Interviewer: The target is the UPF0473 protein LAF_0524 from Limosilactobacillus fermentum.

Target sequence: MSEQTPRDDGEIFTLVDEAGNEELYKEAMRFQSPETGKWYICLYPLDEENDEEVGIQAFAFEEPTSEEDELELLPIENDAEWEMVQEVLNTFIDDDGNFNA

Starting antibody Fv: VH: EVQLVESGGGLVQPGGSLRLSCAASGFTFKRRAMNWVRQAPGKGLEWVGEIESASNGGTTHYAESVKGRFTISRDDSKNSLYLQMNSLKTEDTAVYYCARGESKGYIWIPKDGAKFPWGQGTTVTVSS VL: DIVMTQTPLSLSVTPGQPASISCKSSQSLQYSSGNTKLNWVLQKPGQSPQRLIYEASKRASGVPDRFSGSGSGTDFTLKISRVEAEDVGVYYCMQDYSYWTFGQGTKLEIK

In silico complex, binder last:
């Protein structure tokens, strides 16, 4: 990981859908839950960047032990976890619907 | 700009069939659930049915009043939503609107400027 | 089906005066996360419906701030702080918690 890669714009991820198609996603935010100790990341499809509404998908992940390791995104299988992520996301969104760091 | 344009309305006799279309633009149609809503003359709004995004199985659900007679379909390559109406009755006379819904499994965040548009509607008249 | 009940069904208001419309659902529209699946829709004479309020209290783009939504669970209110002539039309509450259901509508007229 280099100091030349700023984090201001969020990271781009490649995800594979149920049909095997690759799609680009952009990071909206990530946070650590004090309740679970887990990290969570919220992503949206890059092709929705200019849409008036954006659909957020959320995942859990473990922090990589080295800068070269890729994040392993894990599904959120617990309804309480899902609702907690929604609560955090709602508090992070400003009155205009933008994400603020 | 999000736009929804319905078409295919007309005059049809009871027992007949008609197919409505809704052309969508300005958003990622394939990831959205879509709805049909109708309004009989002088009456309120009535939900007709929904079709989910293909990624959520493309499942359909219908109001009891149309179940078994109406079929919702979509063509994501053409950004188009369809309503096939069979065994039409006089009480199906209405203006039919399409409207964008929220797919399950997502947290939908409206950005500044979101308007949640409906289409302009297409009129179906079922009369002998 | 979730039943939506509006009161009043008709409302006649002097310009500049406030208006209030109540909507009750047959079951809670609120997730434990605080998200509330209640919307207010206005249909002006001769026009298509337009959404005014989503998530019980959030205004859609272009909706004047004299419109406000409130409530949680099963009881919801739309308020117009100062009614203007262009506010004439039929107001519907709509749930999108489990598919869609509309209230009967409230016709707003100017006195």
């Amino acid at each position: 990981m280099s100091e030349q890669t700023p984090r201001d714009d969020g990271e781009i991820f490649t995800l594979v859908d149920e049909a095997g198609n690759e799609e680009l996603y952009k990071e909206a935010m990530r946070f650590q839950s004090p309740e679970t100790g887990k990290w969570y990341i919220c992503l949206y499809p890059l092709d929705e960047e200019n849409d008036e509404e954006v659909g957020i998908q959320a995942f859990a992940f473990e922090e990589p032990t080295s800068e070269e390791d890729e994040l392993e995104l894990l599904p959120i299988e617990n309804d309480a976890e899902w609702e907690m992520v929604q609560e955090v996301l709602n508090t992070f969104i400003d009155d205009d619907g933008n994400f603020n760091a | 700009e999000v736009q929804l344009v319905e078409s295919g309305g007309g005059l049809v006799q009871p027992g007949g069939s008609l197919r409505l279309s809704c052309a969508a633009s300005g958003f990622t149609f394939k990831r959205r659930a879509m709805n049909w809503v109708r309004q009989a003359p002088g009456k309120g709004l009535e939900w007709v049915g929904e079709i989910e995004s293909a990624s959520n199985g493309g499942t359909t659900h219908y109001a009891e009043s149309v179940k078994g007679r109406f079929t919702i379909s979509r063509d994501d390559s053409k950004n188009s939503l369809y309503l096939q109406m069979n065994s039409l009755k006089t009480e199906d006379t209405a203006v039919y609107y399409c409207a964008r819904g929220e797919s399950k499994g997502y947290i939908w965040i409206p950005k500044d400027g979101a308007k949640f548009p409906w289409g302009q509607g297409t009129t179906v008249t079922v009369s002998s | 089906d979730i039943v939506m009940t509006q009161t009043p069904l008709s409302l006649s208001v002097t310009p500049g005066q406030p208006a209030s419309i109540s909507c009750k659902s047959s079951q809670s529209l609120q997730y434990s996360s605080g998200n509330t699946k209640l919307n207010w829709v206005l249909q002006k004479p001769g026009q298509s419906p337009q959404r005014l309020i989503y998530e019980a209290s959030k205004r859609a783009s272009g909706v004047p701030d004299r419109f406000s939504g409130s409530g949680s669970g099963t009881d919801f209110t739309l308020k117009i702080s100062r009614v203007e002539a262009e506010d004439v039309g039929v107001y519907y509450c709509m749930q999108d918690y489990s598919y869609w259901t509309f209230g009967q509508g409230t016709k707003l007229e100017i006195k």

Designer: Every structure and every verdict on binding here comes from prediction rather than measurement.

Interviewer: Take H:D112E, numbering each chain sequentially, with H: for heavy, L: for light and no prefix for the target. Is this variant a stronger binder than the starting design?

Designer: No, it is predicted to be equivalent, so the start remains our working design. H:D112, in CDR-H3, makes a backbone hydrogen bond with D96, at the cost of bringing like charges together. Glutamate leaves D96 and only grazes E52 and N98. The lost bond and the relieved repulsion may cancel.

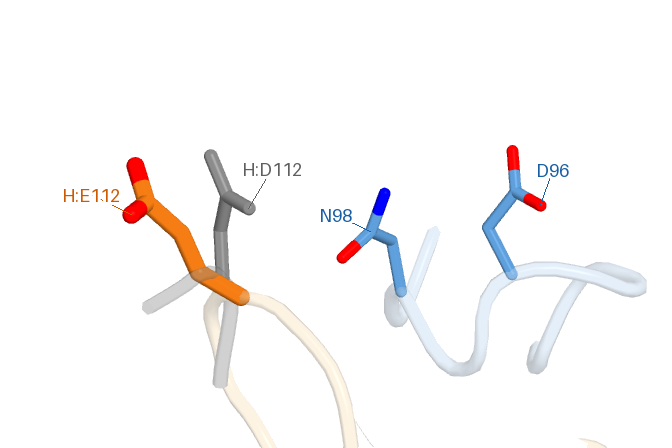
H:D112E near target D96 and N98, with the old side chain gray, the new one orange and target residues blue. Only one of the repeated predictions is pictured each time, with dashes for its possible hydrogen bonds; the discussion ignores those that don't recur across predictions.

Interviewer: What happens to affinity with H:D112R?

Designer: Predicted affinity holds steady, and aspartate stays. Arginine trades the D96 contact for a hydrogen bond to the backbone of N50. It finds no salt bridge despite the acidic surroundings, which suggests that charge matters little at this position.

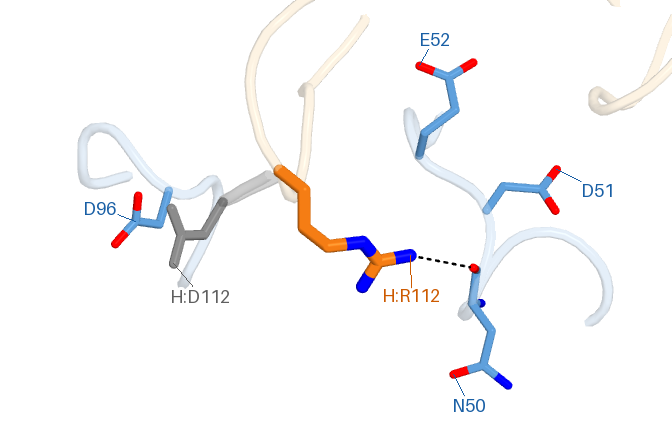
H:D112R with target N50, D51, E52 and D96.

Interviewer: Would H:P110F bind better or worse than the working design?

Designer: Worse, by prediction. This CDR-H3 proline only brushes E52, E53, D96 and G97. Phenylalanine rests against E53, but H:R100 loses its salt bridge to E52 and H:K111 comes away from V54. Proline restricts the backbone, so its value may lie in shaping the loop.

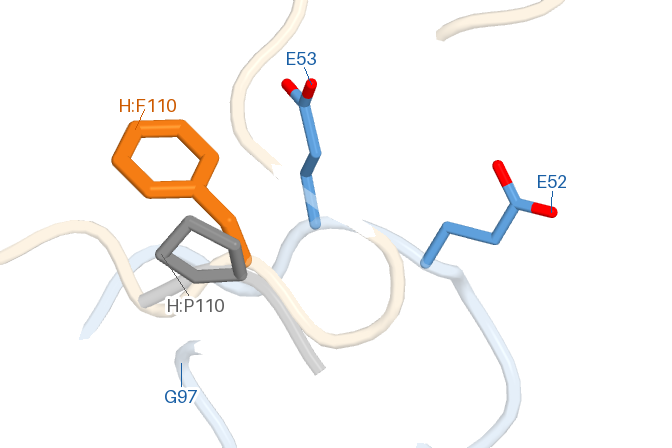
H:P110F with target E52, E53 and G97.

Interviewer: If we introduce H:T28I, should we expect an improvement?

Designer: No, expect a steep decline. H:T28, in CDR-H1, lies against E48 and hydrogen bonds to D51 through both backbone and side chain. The variant has no reliable binding pose to inspect, but isoleucine lacks the hydroxyl, and a purely nonpolar group plausibly suits these carboxylates poorly.

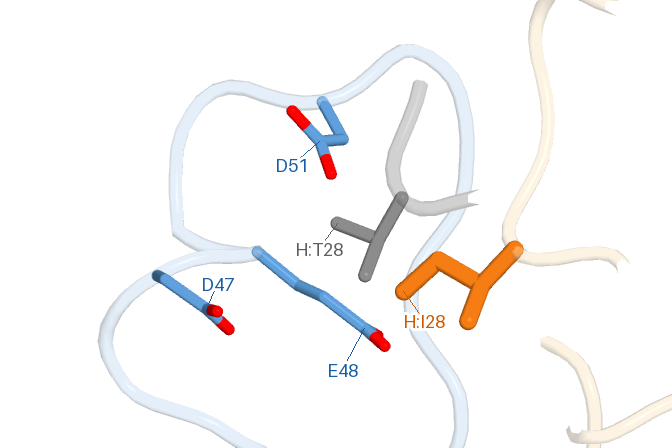
H:T28I with target D47, E48 and D51.

Interviewer: Is L:N35L a stronger binder than the working design?

Designer: No, it is modelled as equivalent and is not kept. The asparagine, in CDR-L1, hydrogen bonds to Q86 and N90 on a target helix. Leucine merely skims Q86, while L:S33 settles against that residue. Those hydrogen bonds appear dispensable.

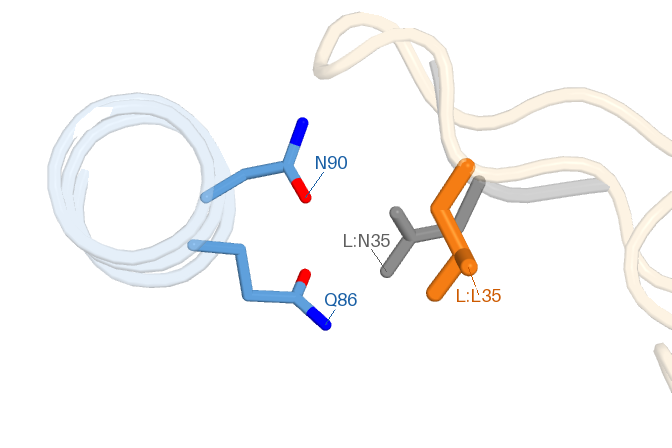
L:N35L with target Q86 and N90.

Interviewer: What does H:P110E do to affinity?

Designer: Computed affinity falls sharply, and the antibody can no longer be placed with confidence. Proline sits at the edge of E52, E53 and D96, so glutamate probably adds charge repulsion to the loss of a backbone restraint.

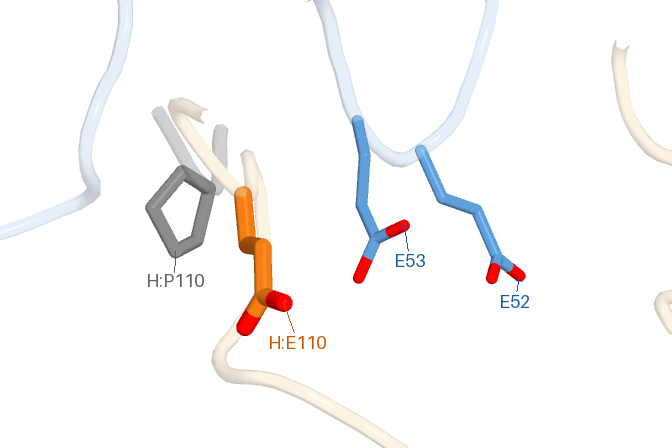
H:P110E with target E52 and E53.

Interviewer: Would L:S33K bind better or worse?

Designer: Slightly better in the prediction, and it becomes the working design. Serine in this CDR-L1 position leans on E83. Lysine keeps that contact and adds a hydrogen bond from its own backbone, while L:S32 loses its bond to E83. Positive charge may suit this acidic helix, although no salt bridge appears.

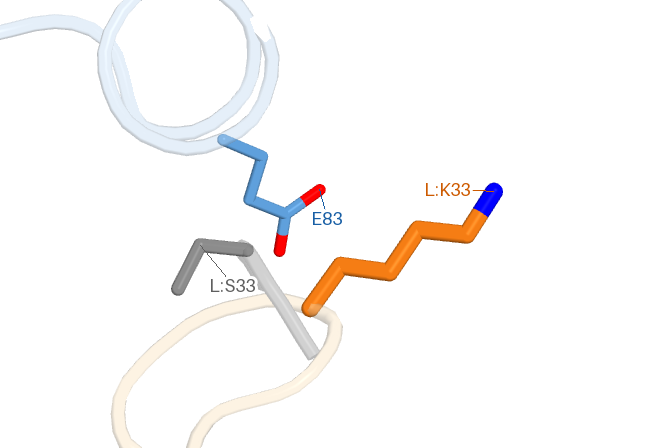
L:S33K beside target E83, with the old binder laid onto the new pose.

Interviewer: Should we expect H:P110R/L:S32R/L:K33N to improve the binder?

Designer: No, expect a decline. H:R110 adds a salt bridge to E53, where proline now simply packs. L:R32 bridges to E35, and both light-chain positions stay in contact with E83. Meanwhile H:T28 loses its backbone bond to D51 and H:W108 leaves E48. Removing proline is a reasonable suspect, given the earlier variants, but these changes are not separated. New salt bridges evidently guarantee nothing.

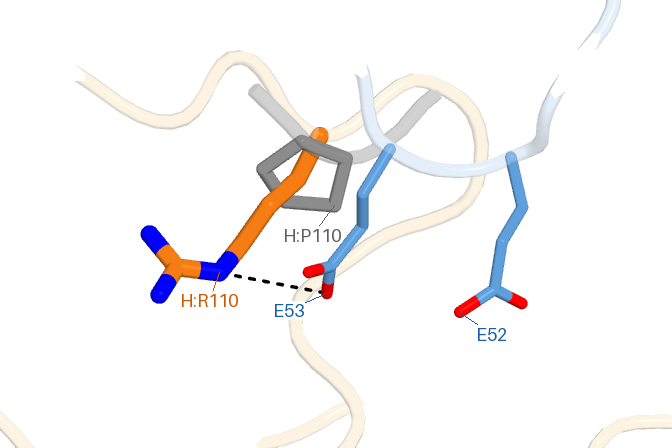
H:P110R with target E52 and E53.

Interviewer: Is H:T28V/L:S32N/L:A60D stronger than the working design?

Designer: No, it is predicted to be far weaker, with no trustworthy pose. Beforehand, H:T28 bonds to D51, L:S32 touches E83, and L:A60 in CDR-L2 has no consistent partner. Valine has threonine's shape without its hydroxyl, so the result echoes H:T28I, though the light-chain changes could contribute.

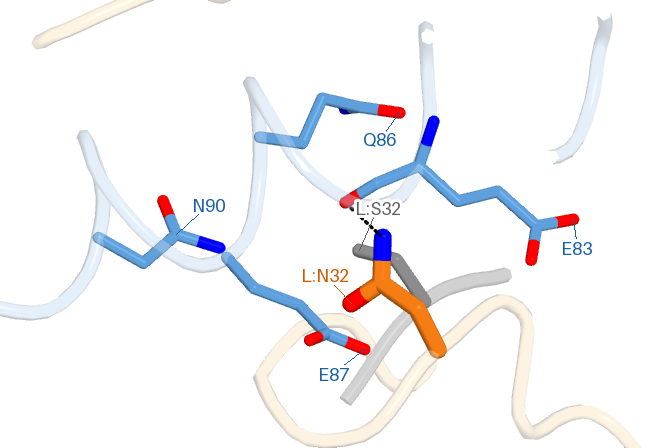
L:S32N with target E83, Q86, E87 and N90, with the old binder laid onto the new pose.

Interviewer: What happens to affinity when L:K33R goes in?

Designer: It holds steady in the model, so lysine stays. Arginine gives up E83 and lies against W82 and Q86 on the same helix. Either long, basic side chain seems to serve, even with different partners.

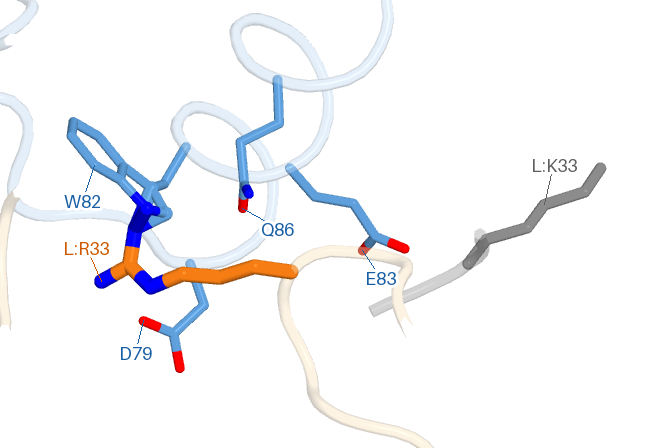
L:K33R with target D79, W82, E83 and Q86, with the old binder laid onto the new pose.

Interviewer: Would H:K30S/L:S32N/L:G34K bind better or worse?

Designer: Worse, as computed. H:K30, in CDR-H1, forms salt bridges with E23 and D47, whereas serine holds on to nothing. L:N32 keeps the E83 contact, and L:K34 reaches E87 where glycine only grazed E83. Losing the bridges is a plausible cost, but no variant tests that alone.

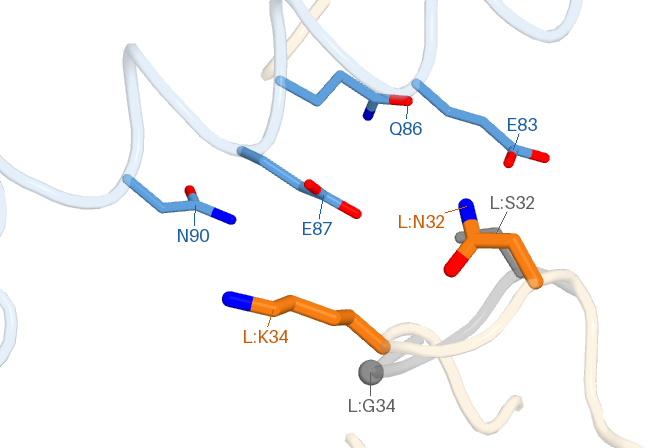
L:S32N/L:G34K with target E83, Q86, E87 and N90, with the old binder laid onto the new pose.

Interviewer: If we introduce H:T28H, should we expect an improvement?

Designer: No, expect no meaningful change, and threonine stays. Histidine preserves a hydrogen bond to D51 and the packing against E48, and also bonds to D47. Nearby, H:R31 loses its bridges to E23 and D47, while H:K30 gains one to D17. Set beside isoleucine and valine, this suggests the position needs a side chain that can hydrogen bond.

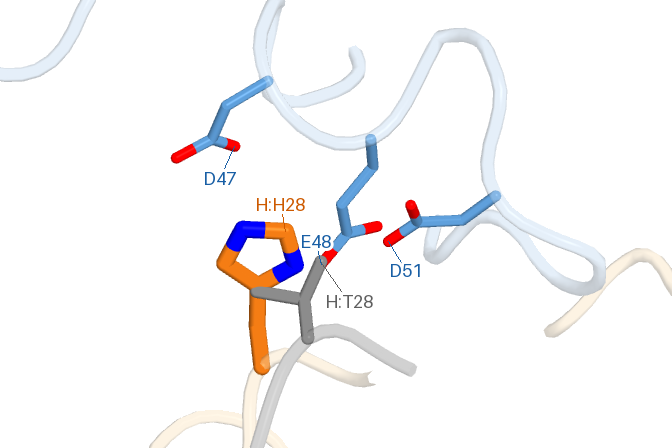
H:T28H with target D47, E48 and D51.

Interviewer: Is H:K111G a stronger binder?

Designer: No, far weaker by prediction, and no dependable pose emerges. This CDR-H3 lysine lies along D51 and E52, hydrogen bonds to the backbones of E49 and D51, and pairs its own backbone with that of E52. Glycine removes the side chain and may also leave the loop too flexible.

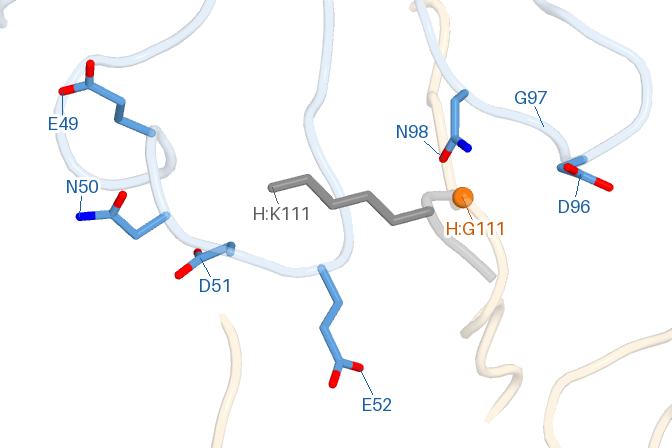
H:K111G with target E49 to E52 and D96 to N98.

Interviewer: How does affinity respond to H:A54K?

Designer: Predicted affinity falls. The alanine, in CDR-H2, just reaches E18, and lysine finds no lasting partner. Elsewhere, the salt bridge to E52 passes from H:R100 to H:K115, and H:W108 moves from E48 to E53. The local contacts do not explain the decline.

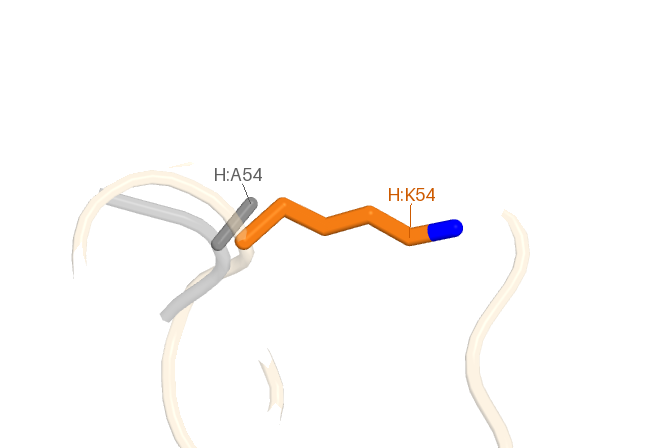
H:A54K, with the old binder laid onto the new pose and no target residue close enough to draw.

Interviewer: Would H:G26E/H:F27S/H:Y106F bind better or worse?

Designer: The prediction is worse. H:Y106, in CDR-H3, hydrogen bonds to Y25 and Q57 and rests on G55 and Q57. Phenylalanine retains only the Q57 packing. The two CDR-H1 positions lose their faint contact with E52, and neighbouring H:T28 loses its bonds to D51. Either loop could be responsible.

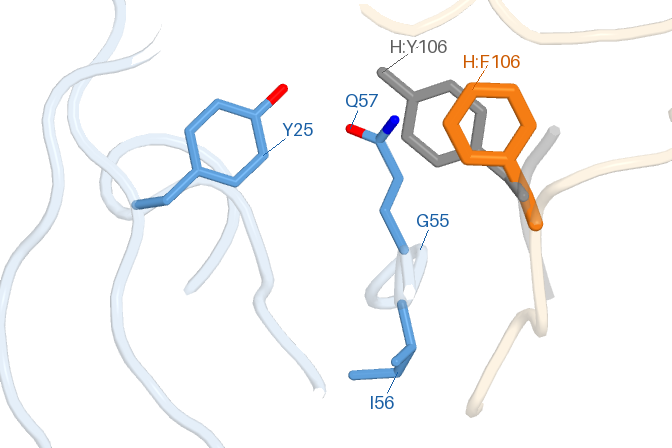
H:Y106F with target Y25, G55, I56 and Q57.

Interviewer: Should we expect an improvement from H:G57P/H:I107L/H:K111Y?

Designer: No, expect about the same, so none is adopted. Proline in CDR-H2 loses glycine's backbone bond to E18. Leucine keeps isoleucine's backbone pairing with I56 and its packing against W82 and L89, though not Q86. Tyrosine gives up lysine's contacts and scarcely reaches E53. The pose shifts, and H:K115 gains a bridge to E52. Lysine is therefore replaceable in this combination, so glycine's trouble there may be flexibility or missing bulk more than charge.

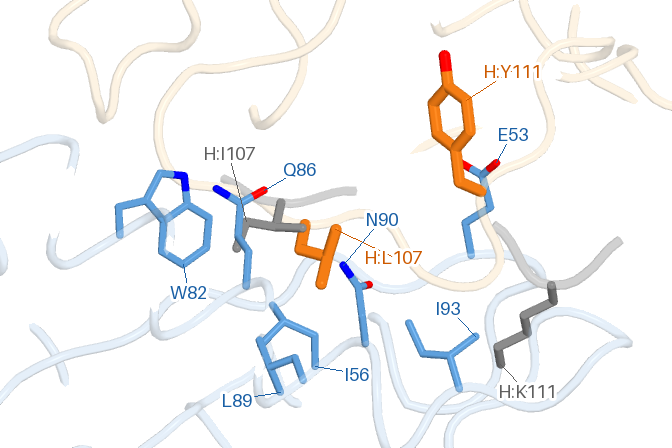
H:I107L/H:K111Y with target residues including E53, I56, W82, Q86 and L89.

Interviewer: Is H:Y106W stronger than the working design?

Designer: Yes, it is predicted to be stronger, and it is carried forward. Tryptophan forgoes tyrosine's hydrogen bonds but spreads across Y25, P45, G55, I56 and Q57. The larger ring probably covers this patch more fully. The gain comes even though H:T28 loses its contacts with E48 and D51, so those particular contacts are not always required.

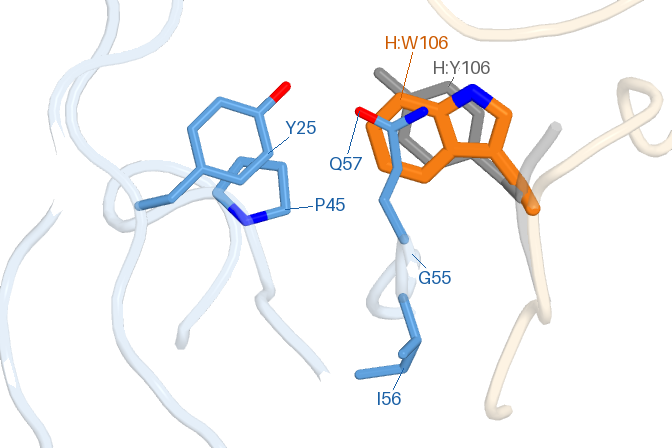
H:Y106W with target Y25, P45, G55, I56 and Q57.

Interviewer: What happens to affinity with H:E102K/H:I109V/H:F116N?

Designer: Modelled affinity rises, and all three CDR-H3 changes are kept. Valine preserves isoleucine's backbone bond with V54, but its side chain sits against I56 and F99 instead of V54, I93 and G97. H:K102 lightly touches E53 where glutamate had no stable contact, and H:N116 loses phenylalanine's slight touch on E53. H:T28 regains E48 and D51, while H:K30 loses bridges to D17 and E23. A snugger valine or a more favorable charge could be at work, but neither is isolated.

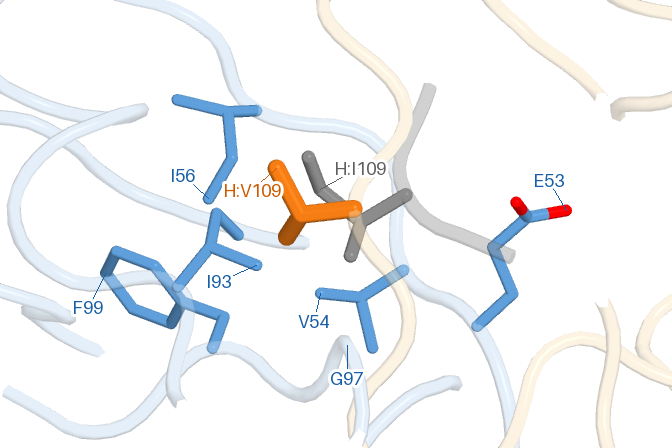
H:I109V with target residues including V54, I56, I93, G97 and F99.

Interviewer: Which design is best overall?

Designer: The one carrying H:E102K/H:Y106W/H:I109V/H:F116N/L:S33K. It is predicted to bind far better than the start, with a confidently modelled interface.

Final sequence: VH: EVQLVESGGGLVQPGGSLRLSCAASGFTFKRRAMNWVRQAPGKGLEWVGEIESASNGGTTHYAESVKGRFTISRDDSKNSLYLQMNSLKTEDTAVYYCARGKSKGWIWVPKDGAKNPWGQGTTVTVSS VL: DIVMTQTPLSLSVTPGQPASISCKSSQSLQYSKGNTKLNWVLQKPGQSPQRLIYEASKRASGVPDRFSGSGSGTDFTLKISRVEAEDVGVYYCMQDYSYWTFGQGTKLEIK

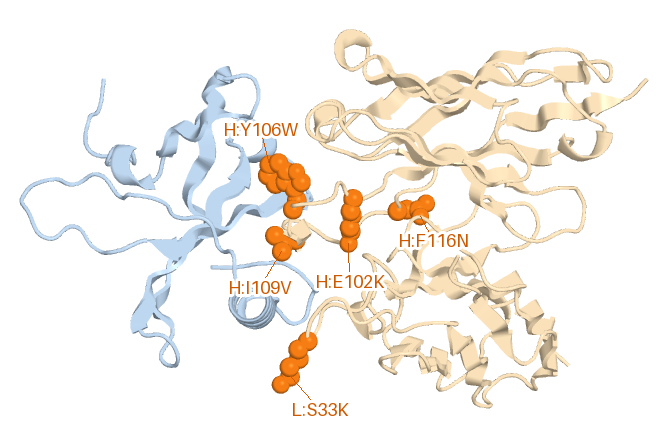
The whole final complex, with the target pale blue, the binder pale orange and side chains that differ from the start as orange spheres.

Interviewer: What does this target want from a binder?

Designer: The predictions favor a CDR-H3 that pairs its backbone with the target strand at V54 and I56 and covers the nearby surface with nonpolar side chains. That means a broad aromatic at H:106, an aliphatic residue at H:107 facing W82 and L89, and a branched one at H:109. H:W108 lies on the same strand, though it is never varied.

Around that core, the favored design meets acids with basic residues: H:K30 and H:R31 at the E23, D47 and E48 patch, and H:R32 and H:R100 at the E52 and E53 patch. The case for those arginines rests on contacts alone. The predictions also favor threonine or histidine at H:28, proline at H:110, a substantial side chain at H:111 and, mildly, lysine or arginine at L:33.

They argue against a nonpolar residue at H:28, glycine at H:111 and replacing H:P110, especially with an acid. Nor do they reward positive charge everywhere: acidic as this target is, it brings no predicted gain at H:112 and a loss at H:54.